# Nanobody variants against an Idiomarinaceae antitoxin

The target was a TIGR02293-family antitoxin component of an Idiomarinaceae toxin-antitoxin system.

Target sequence: MQPKDIWAELGLPNEDSRLREQIANGLPIKVLNHVASSMEMTQKSIIEALHIPPTTFLRRKKGGRLTTEESDKLYSLIEVLARSTDLFDGDRKAAVEWMTKKVPGLGHMRPIDMLDSHTNTEAVLDIITRLEYGVYS

Starting nanobody, numbered sequentially: EVQLVESGGGLVQPGGSLRLSCAASGFIFSFYAMSWVRQAPGKGLEWVATIDYRGTITDYVDSVKGRFTISRDNAKKSLYLQMNSLRAEDTAVYYCAKIRPRTREVKYRGQGTLVTVSS

Backbone model:
Amino acid sequence: MQPKDIWAELGLPNEDSRLREQIANGLPIKVLNHVASSMEMTQKSIIEALHIPPTTFLRRKKGGRLTTEESDKLYSLIEVLARSTDLFDGDRKAAVEWMTKKVPGLGHMRPIDMLDSHTNTEAVLDIITRLEYGVYS
Amino acid sequence: EVQLVESGGGLVQPGGSLRLSCAASGFIFSFYAMSWVRQAPGKGLEWVATIDYRGTITDYVDSVKGRFTISRDNAKKSLYLQMNSLRAEDTAVYYCAKIRPRTREVKYRGQGTLVTVSS
């Protein structure tokens, strides 16, 4: 059985220490582009979810890398995407549809709009866990 | 590549205890629920226990409830199964596995560790 690993799909290491180093150094813009492609979303939609102003993003594109803070937010997006994809048995389209609709257990917020803080991201991951076990909040 | 390596199996008398360990690599362990499944001689795979990604939600097959405890250490990328009050029917090869929690479909498993409960 072949392993399914979204990190390999995005060109990222699947080792915690190596990934942590890349986040600290700033993830390449290519990673953001691959995430956008994988989600069938625009770059504009992704940077909006990450709370990156368009003018700031233009500077990032010239420099080729995100900041550590922006990379942490992208990591959270990827974590939620990986977890929701697994929830939907590998169906990326279904996972993205879930991530982009309002969820009652999240105060009628969209999961993709809740990646701005550790607390909000944790709430999204907790809801995914409850759905994995058939429990709704 | 995903690797799951089980250890801690052996021969034990009925009523005894064993602690199984699983070392995980090749994926972000802390993202996913993990499970133990087992295969008794001549039988198919049986789901035993599952633990969620943070270790806060656990579930067990009825035959082991109150006797087995699943746990994890995300910093060490390790999964554990404490088995107490062992019975002959617990004799099996035990596998560390990643499964789909709702359906219990096995996605990955290791090579297993043999537990024999016999007088």
């Amino acid at each position: 059985m072949q392993p399914k690993d979204i990190w390999a799909e995005l060109g990222l290491p699947n080792e915690d220490s190596r990934l942590r180093e890349q986040i600290a150094n700033g993830l390449p813009i290519k990673v953001l582009n691959h995430v956008a492609s994988s989600m069938e979303m625009t770059q504009k939609s992704i940077i909006e979810a990450l709370h990156i102003p368009p003018t700031t993003f233009l500077r990032r594109k010239k420099g080729g890398r995100l900041t550590t803070e922006e990379s942490d937010k992208l990591y959270s997006l990827i974590e939620v995407l990986a977890r929701s994809t697994d929830l939907f048995d590998g169906d990326r389209k279904a996972a993205v549809e879930w991530m982009t609709k309002k969820v009652p257990g999240l105060g009628h917020m969209r999961p993709i709009d809740m990646l701005d803080s550790h607390t909000n991201t944790e709430a999204v991951l907790d809801i995914i866990t409850r759905l994995e076990y058939g429990v709704y909040s | 590549e995903v690797q799951l390596v089980e250890s801690g199996g052996g021969l034990v008398q009925p009523g005894g205890s064993l602690r199984l360990s699983c070392a995980a690599s090749g994926f972000i362990f802390s993202f996913y629920a993990m499970s133990w499944v087992r295969q008794a001689p001549g039988k198919g795979l049986e789901w035993v226990a599952t633990i969620d990604y943070r270790g806060t939600i656990t579930d067990y097959v009825d035959s082991v409830k109150g006797r087995f405890t699943i746990s994890r250490d995300n910093a060490k990328k390790s999964l554990y199964l404490q088995m107490n009050s062992l019975r002959a029917e617990d004799t099996a090869v035990y596998y560390c596995a990643k499964i789909r929690p709702r359906t219990r479909e096995v996605k990955y498993r290791g090579q297993g560790t043999l537990v024999t409960v016999s007088s």

All structures and changes in binding were predicted, not measured.

## The end of CDR3

The first candidate carried Lys107Gly and Tyr108Asn, and its computed affinity declined relative to the starting design, which remained the reference. Binder Tyr108 had rested against target Gln2 and binder Lys107 had grazed target Met1, but neither replacement kept a steady contact. CDR1 gained backbone hydrogen bonds to target Asn14, while target Asp86 lost its contact with binder Tyr32 and its salt bridge to binder Lys98, which may have mattered more.

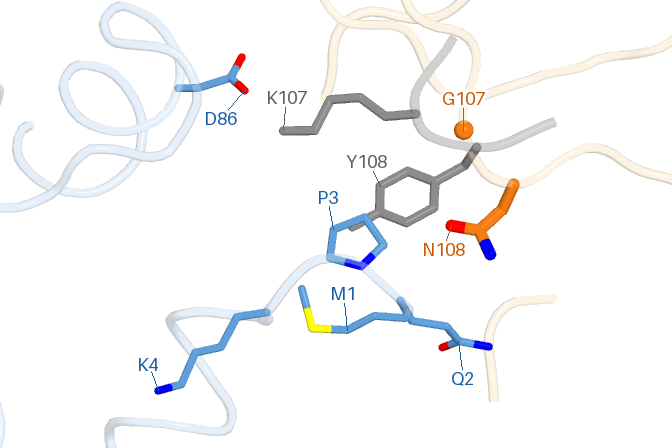
Tyr108Asn and Lys107Gly, with old side chains in gray, new ones in orange and target residues, including Met1, Gln2 and Asp86, in blue. Each close-up shows one of several predicted models, with close polar atoms joined by dashes; a bond that most other predictions lack is treated as absent in the text.

## Loops facing the target's helices

With Tyr32Phe and Asp52Gly, predicted affinity fell sharply. Binder Tyr32 had lain against target Asp86, and binder Asp52 against target Thr129 and Tyr133. The candidate could not be placed reliably, so no new contacts were available to explain the drop.

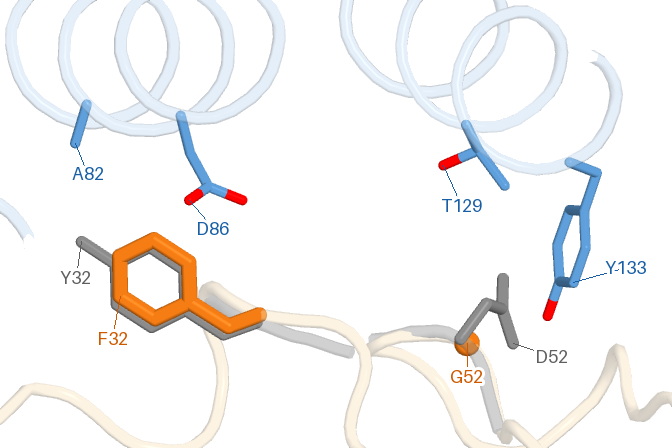
Tyr32Phe and Asp52Gly with target Asp86, Thr129 and Tyr133.

Modelled engagement waned with Tyr32Phe and Tyr53His. Binder Phe32 touched target Arg83 and Asp86, while binder His53 hydrogen-bonded to that arginine in place of tyrosine's packing. The smaller ring may have covered the arginine less well, though binder Arg102 also lost contact with target Glu132.

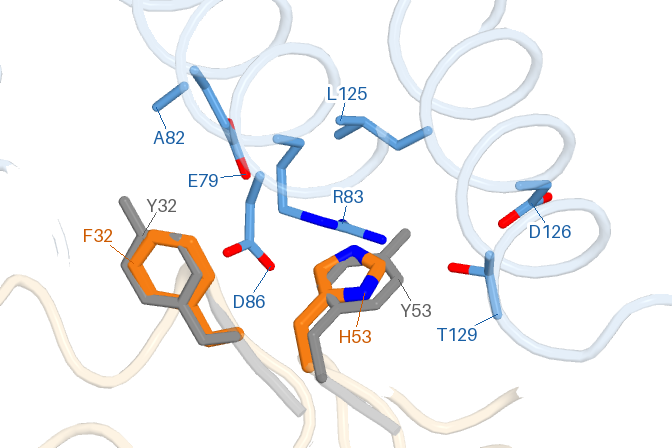
Tyr53His and Tyr32Phe with target Arg83 and Asp86.

Tyr53Arg with Pro101Val was expected to come out far behind the reference. Binder Tyr53 had met target Arg83, and binder Pro101 had met target Glu132 and Tyr133. Repulsion between the arginines was plausible, but there was no dependable model in which to check it.

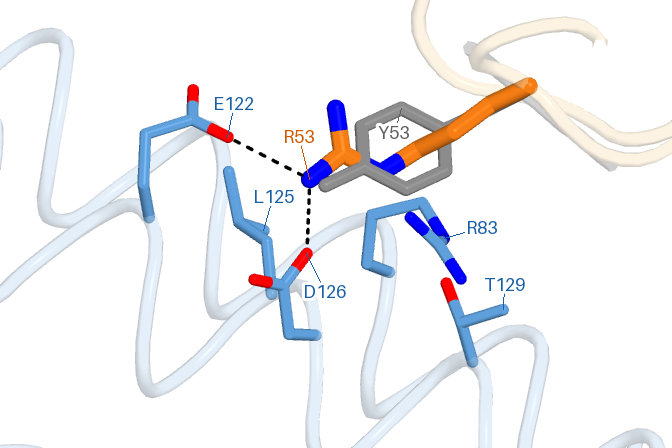
Tyr53Arg with target Arg83, Leu125 and Asp126.

In silico, Arg100His with Pro101Arg lowered affinity. Binder His100 made a hydrogen bond to target Asp89 where arginine had made a salt bridge. Binder Arg101 formed a new salt bridge with target Glu132, and both new residues hydrogen-bonded to target Tyr136. These additions apparently did not offset the loss of the original ion pair, proline's rigidity or nearby packing.

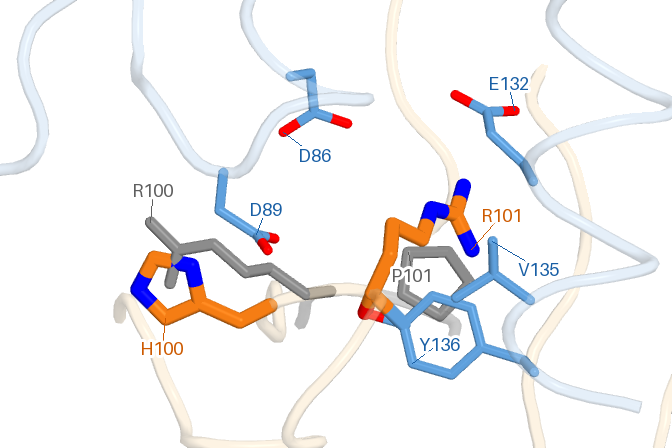
Pro101Arg and Arg100His with target Asp89, Glu132 and Tyr136, the old binder overlaid on the new pose.

## Around binder position 31

With Phe31Leu and Tyr32Arg, predicted affinity dropped steeply. Binder Phe31 had sat among target Trp7, Tyr75, Glu79 and Ala82, with binder Tyr32 on target Asp86. Removing adjacent aromatic rings may have stripped away too much packing surface, though the new complex was too uncertain to interpret.

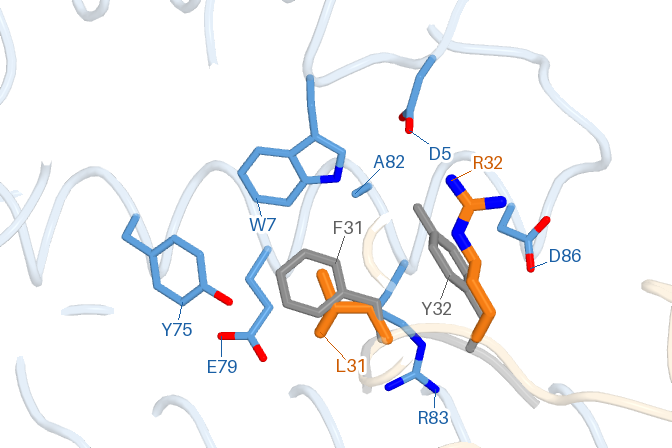
Phe31Leu and Tyr32Arg with target Trp7, Tyr75, Ala82 and Asp86.

Computed engagement weakened with Phe31Lys and Arg100Lys. Binder Lys100 preserved the salt bridge to target Asp89. Binder Lys31 hydrogen-bonded to target Tyr75 and paired with target Glu79, but gave up the ring's contacts with target Trp7 and Ala82. This suggested that polar bonds were a poor exchange for nonpolar packing here.

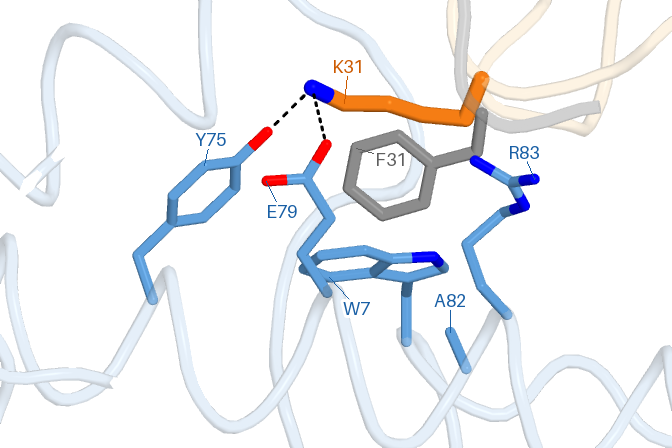
Phe31Lys with target Trp7, Tyr75, Glu79 and Ala82.

Phe31Trp with Arg102Leu was predicted to come out ahead, and this candidate became the reference. Binder Trp31 kept phenylalanine's contacts, reached target Ile78 and hydrogen-bonded to target Tyr75. An indole offers both a broad face and a hydrogen-bond donor, which probably suited this partly polar patch. Binder Leu102 may also have contributed, lying against target Tyr133 and Gly134 instead of Glu132.

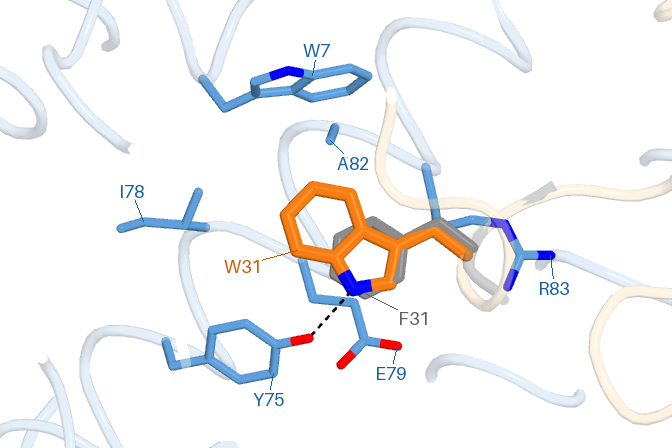
Phe31Trp with target Trp7, Tyr75, Ile78 and Ala82.

## The loop around target Asn14

Ile28Tyr with Lys107Asp improved affinity in silico, and both were carried forward. Where binder Ile28 had touched target Asn14, tyrosine also reached target Trp7 and Leu19 and hydrogen-bonded to the backbone of target Pro13. Its longer, polar-tipped side chain seemed to fit this loop well. Binder Asp107 replaced a salt bridge to target Asp86 with a close approach of like charges, so its direct contacts did not explain the gain.

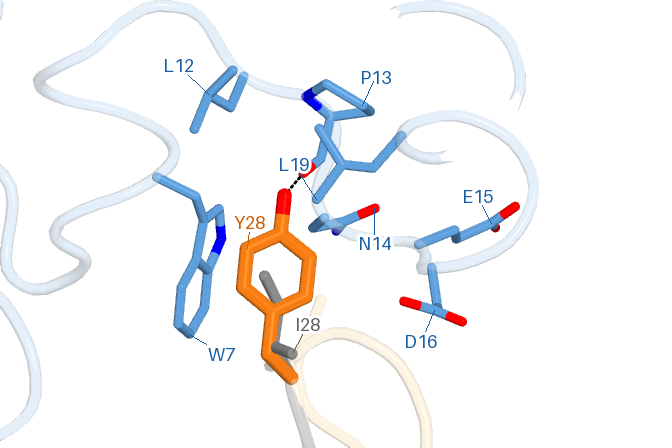
Ile28Tyr with target Trp7, Pro13, Asn14 and Leu19.

## Around target Glu132 and Tyr133

With Ile57Leu and Pro101Asn, modelled affinity fell. Binder position 57 stayed against target Tyr133. Binder Asn101 kept proline's contact with target Glu132 but traded the one with target Asp86 for a backbone hydrogen bond to target Asp89. That aspartate lost its salt bridge to binder Arg100, perhaps because the loop rearranged without proline.

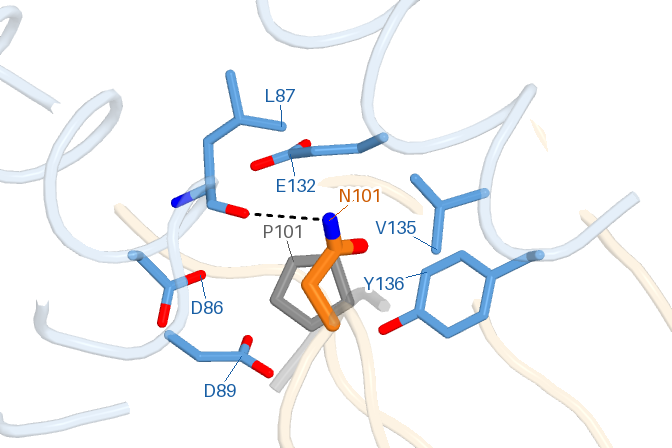
Pro101Asn with target Asp86, Asp89 and Glu132.

Predicted engagement waned greatly with Thr50Lys and Ile51Arg. As before, binder position 50 leaned on target Tyr133 and position 51 only brushed it, so local contacts explained little. Hydrogen bonds to target Asn14 and Asp89 disappeared elsewhere, hinting that long, charged side chains at the base of CDR2 disturbed how the other loops sat.

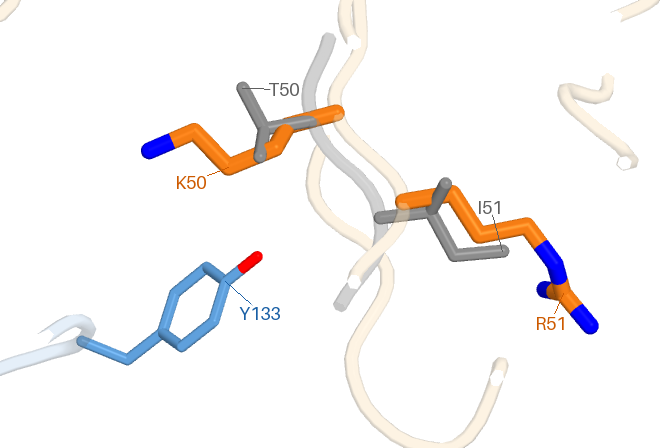
Thr50Lys and Ile51Arg with target Tyr133.

## The edges of the interface

Gly26Met with Leu102Phe was expected to outperform the reference, and the candidate took its place. Binder Gly26 had only skimmed the target, whereas methionine lay against target Asn14 and made a backbone hydrogen bond to target Glu15. Binder Phe102 settled on target Val135, where leucine's contacts had by then become marginal. Either larger side chain could have helped by filling unused space.

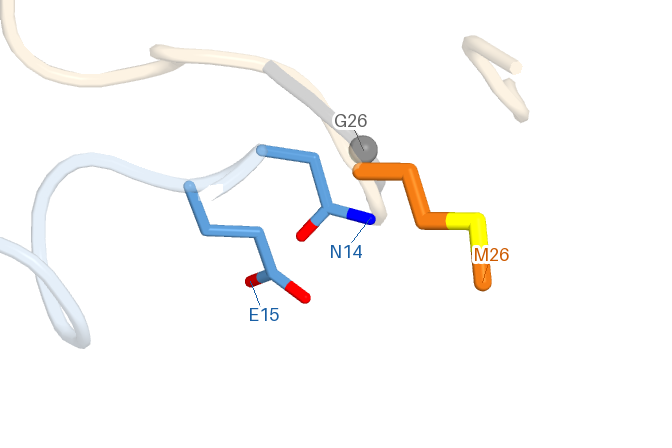
Gly26Met with target Asn14 and Glu15.

Computed affinity declined with Arg54His and Asp59Thr. Binder Arg54's salt bridge to target Asp126 gave way to a histidine hydrogen bond with target Glu122. Binder position 59, previously just grazing target Tyr136, now met target Tyr133. A shorter, mostly neutral histidine was probably a poorer partner for this acidic stretch of helix.

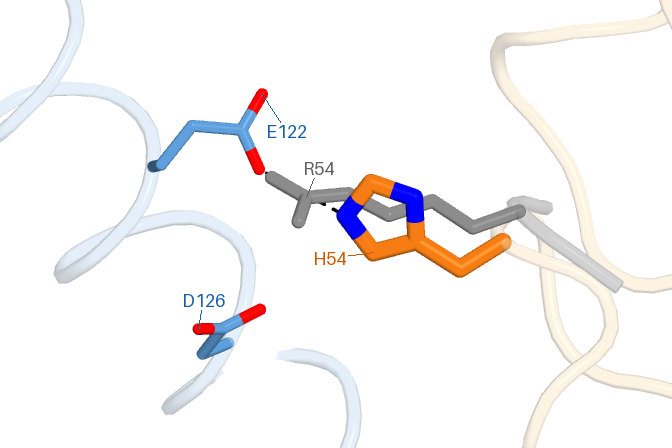
Arg54His with target Glu122 and Asp126.

With the reversions Met26Gly and Asp107Lys, predicted affinity fell a long way. Binder Gly26 lost the hydrogen bond to target Glu15 and most of the contact with target Asn14. Binder Lys107 regained its salt bridge to target Asp86, but binder Tyr108 lost its hydrogen bond to target Asp5, and binder Asp52 left target Thr129. The restored ion pair apparently could not compensate.

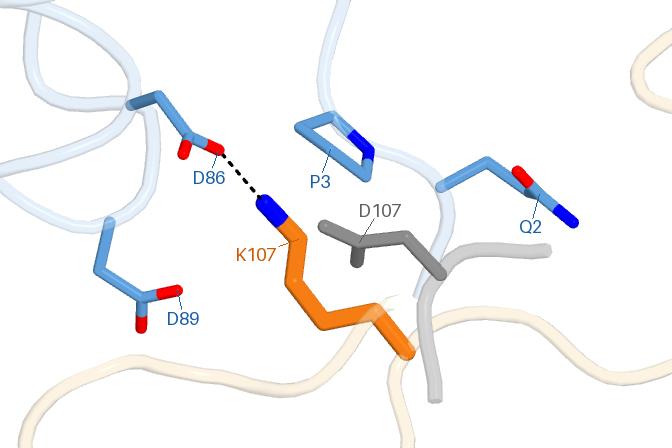
Asp107Lys with target Gln2, Pro3, Asp86 and Asp89.

## Along CDR1

Modelled engagement diminished with Tyr32Trp and Pro101Gly. Binder Trp32 added target Ala82 to tyrosine's contacts, but binder Gly101 made only glancing contacts where proline had rested on target Glu132 and Tyr136. The salt bridge from binder Arg100 to target Asp89 also broke, consistent with a looser CDR3.

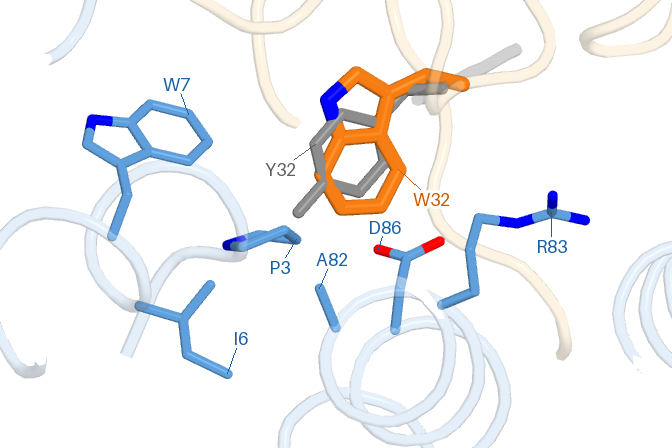
Tyr32Trp with target Ala82, Arg83 and Asp86.

Met26Ser with Tyr28Leu was predicted to trail the reference. Binder Ser26 still touched target Asn14 and hydrogen-bonded to its backbone. Binder Leu28, however, reached only target Trp7, whereas tyrosine had also covered target Pro13 through Asp16 and Leu19. Losing that coverage and the hydrogen bond to target Pro13 was a likely cost.

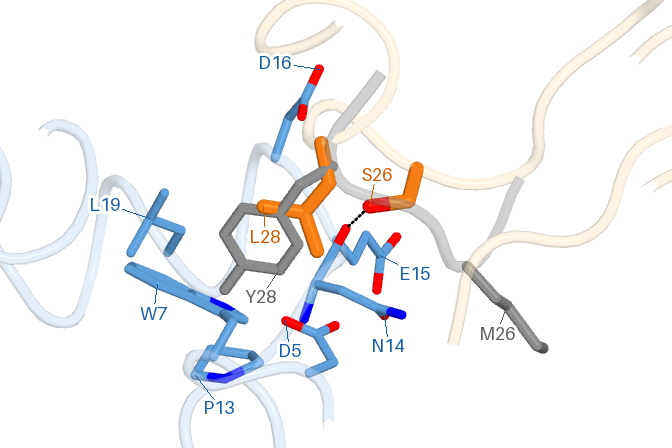
Tyr28Leu and Met26Ser with target Trp7, Pro13, Asn14 and Leu19.

In silico, Met26Gly with Tyr28Ile reduced affinity. Binder Gly26 scarcely reached the target, and binder Ile28 kept target Trp7, Asn14 and Glu15 but lost Pro13, Asp16 and Leu19. The salt bridge to target Asp89 and the hydrogen bond to target Asp5 also went. The decline was smaller than when Met26Gly accompanied Asp107Lys, suggesting that binder Asp107 was useful despite its acidic neighbour.

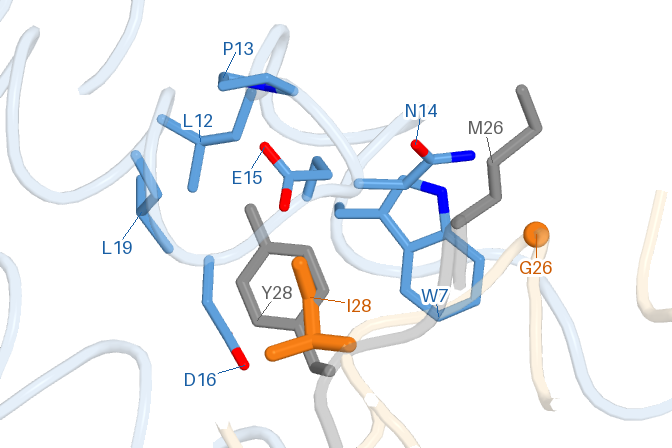
Tyr28Ile and Met26Gly with target Trp7, Pro13, Asn14 and Glu15.

## The whole interface

The best design carried Gly26Met, Ile28Tyr, Phe31Trp, Arg102Phe and Lys107Asp. It was predicted to bind far better than the start, with a confidently modelled interface.

Final sequence: EVQLVESGGGLVQPGGSLRLSCAASMFYFSWYAMSWVRQAPGKGLEWVATIDYRGTITDYVDSVKGRFTISRDNAKKSLYLQMNSLRAEDTAVYYCAKIRPFTREVDYRGQGTLVTVSS

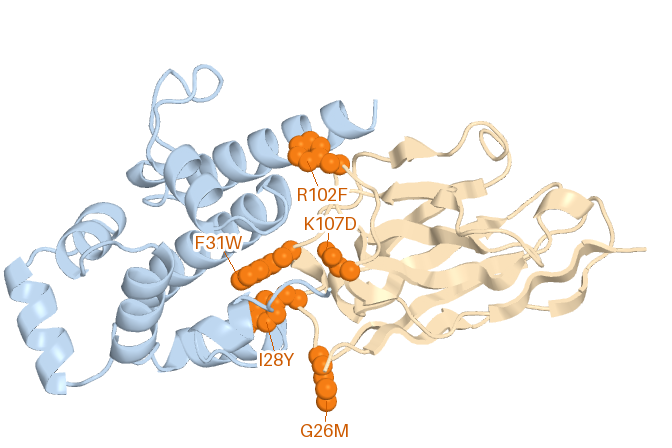
The final complex, with the target in pale blue, the binder in pale orange and side chains that differ from the start as orange spheres.

Because substitutions came in pairs, preferences at single positions remained inferences. The predictions favored large aromatics able to hydrogen-bond in CDR1: binder Tyr28 across the target's Pro13 to Asp16 segment, and binder Trp31 against target Tyr75, Ile78, Glu79 and Ala82. At the edges they favored sizeable nonpolar side chains, with binder Met26 on target Asn14 and binder Phe102 on target Val135.

They also favored keeping binder Tyr32 and Tyr53 around target Arg83, proline at binder position 101, and positive charges at binder Arg54, Lys77, Lys98 and Arg100, facing target Asp126, Glu15, Asp86 and Asp89 respectively, although those lysines were never varied. Binder position 107 was the exception to charge matching, with aspartate apparently preferred to lysine.

The predictions argued against non-aromatic residues at binder positions 28 and 31, long basic side chains at 50 and 51 together, and giving up broad packing or loop rigidity for an extra polar bond.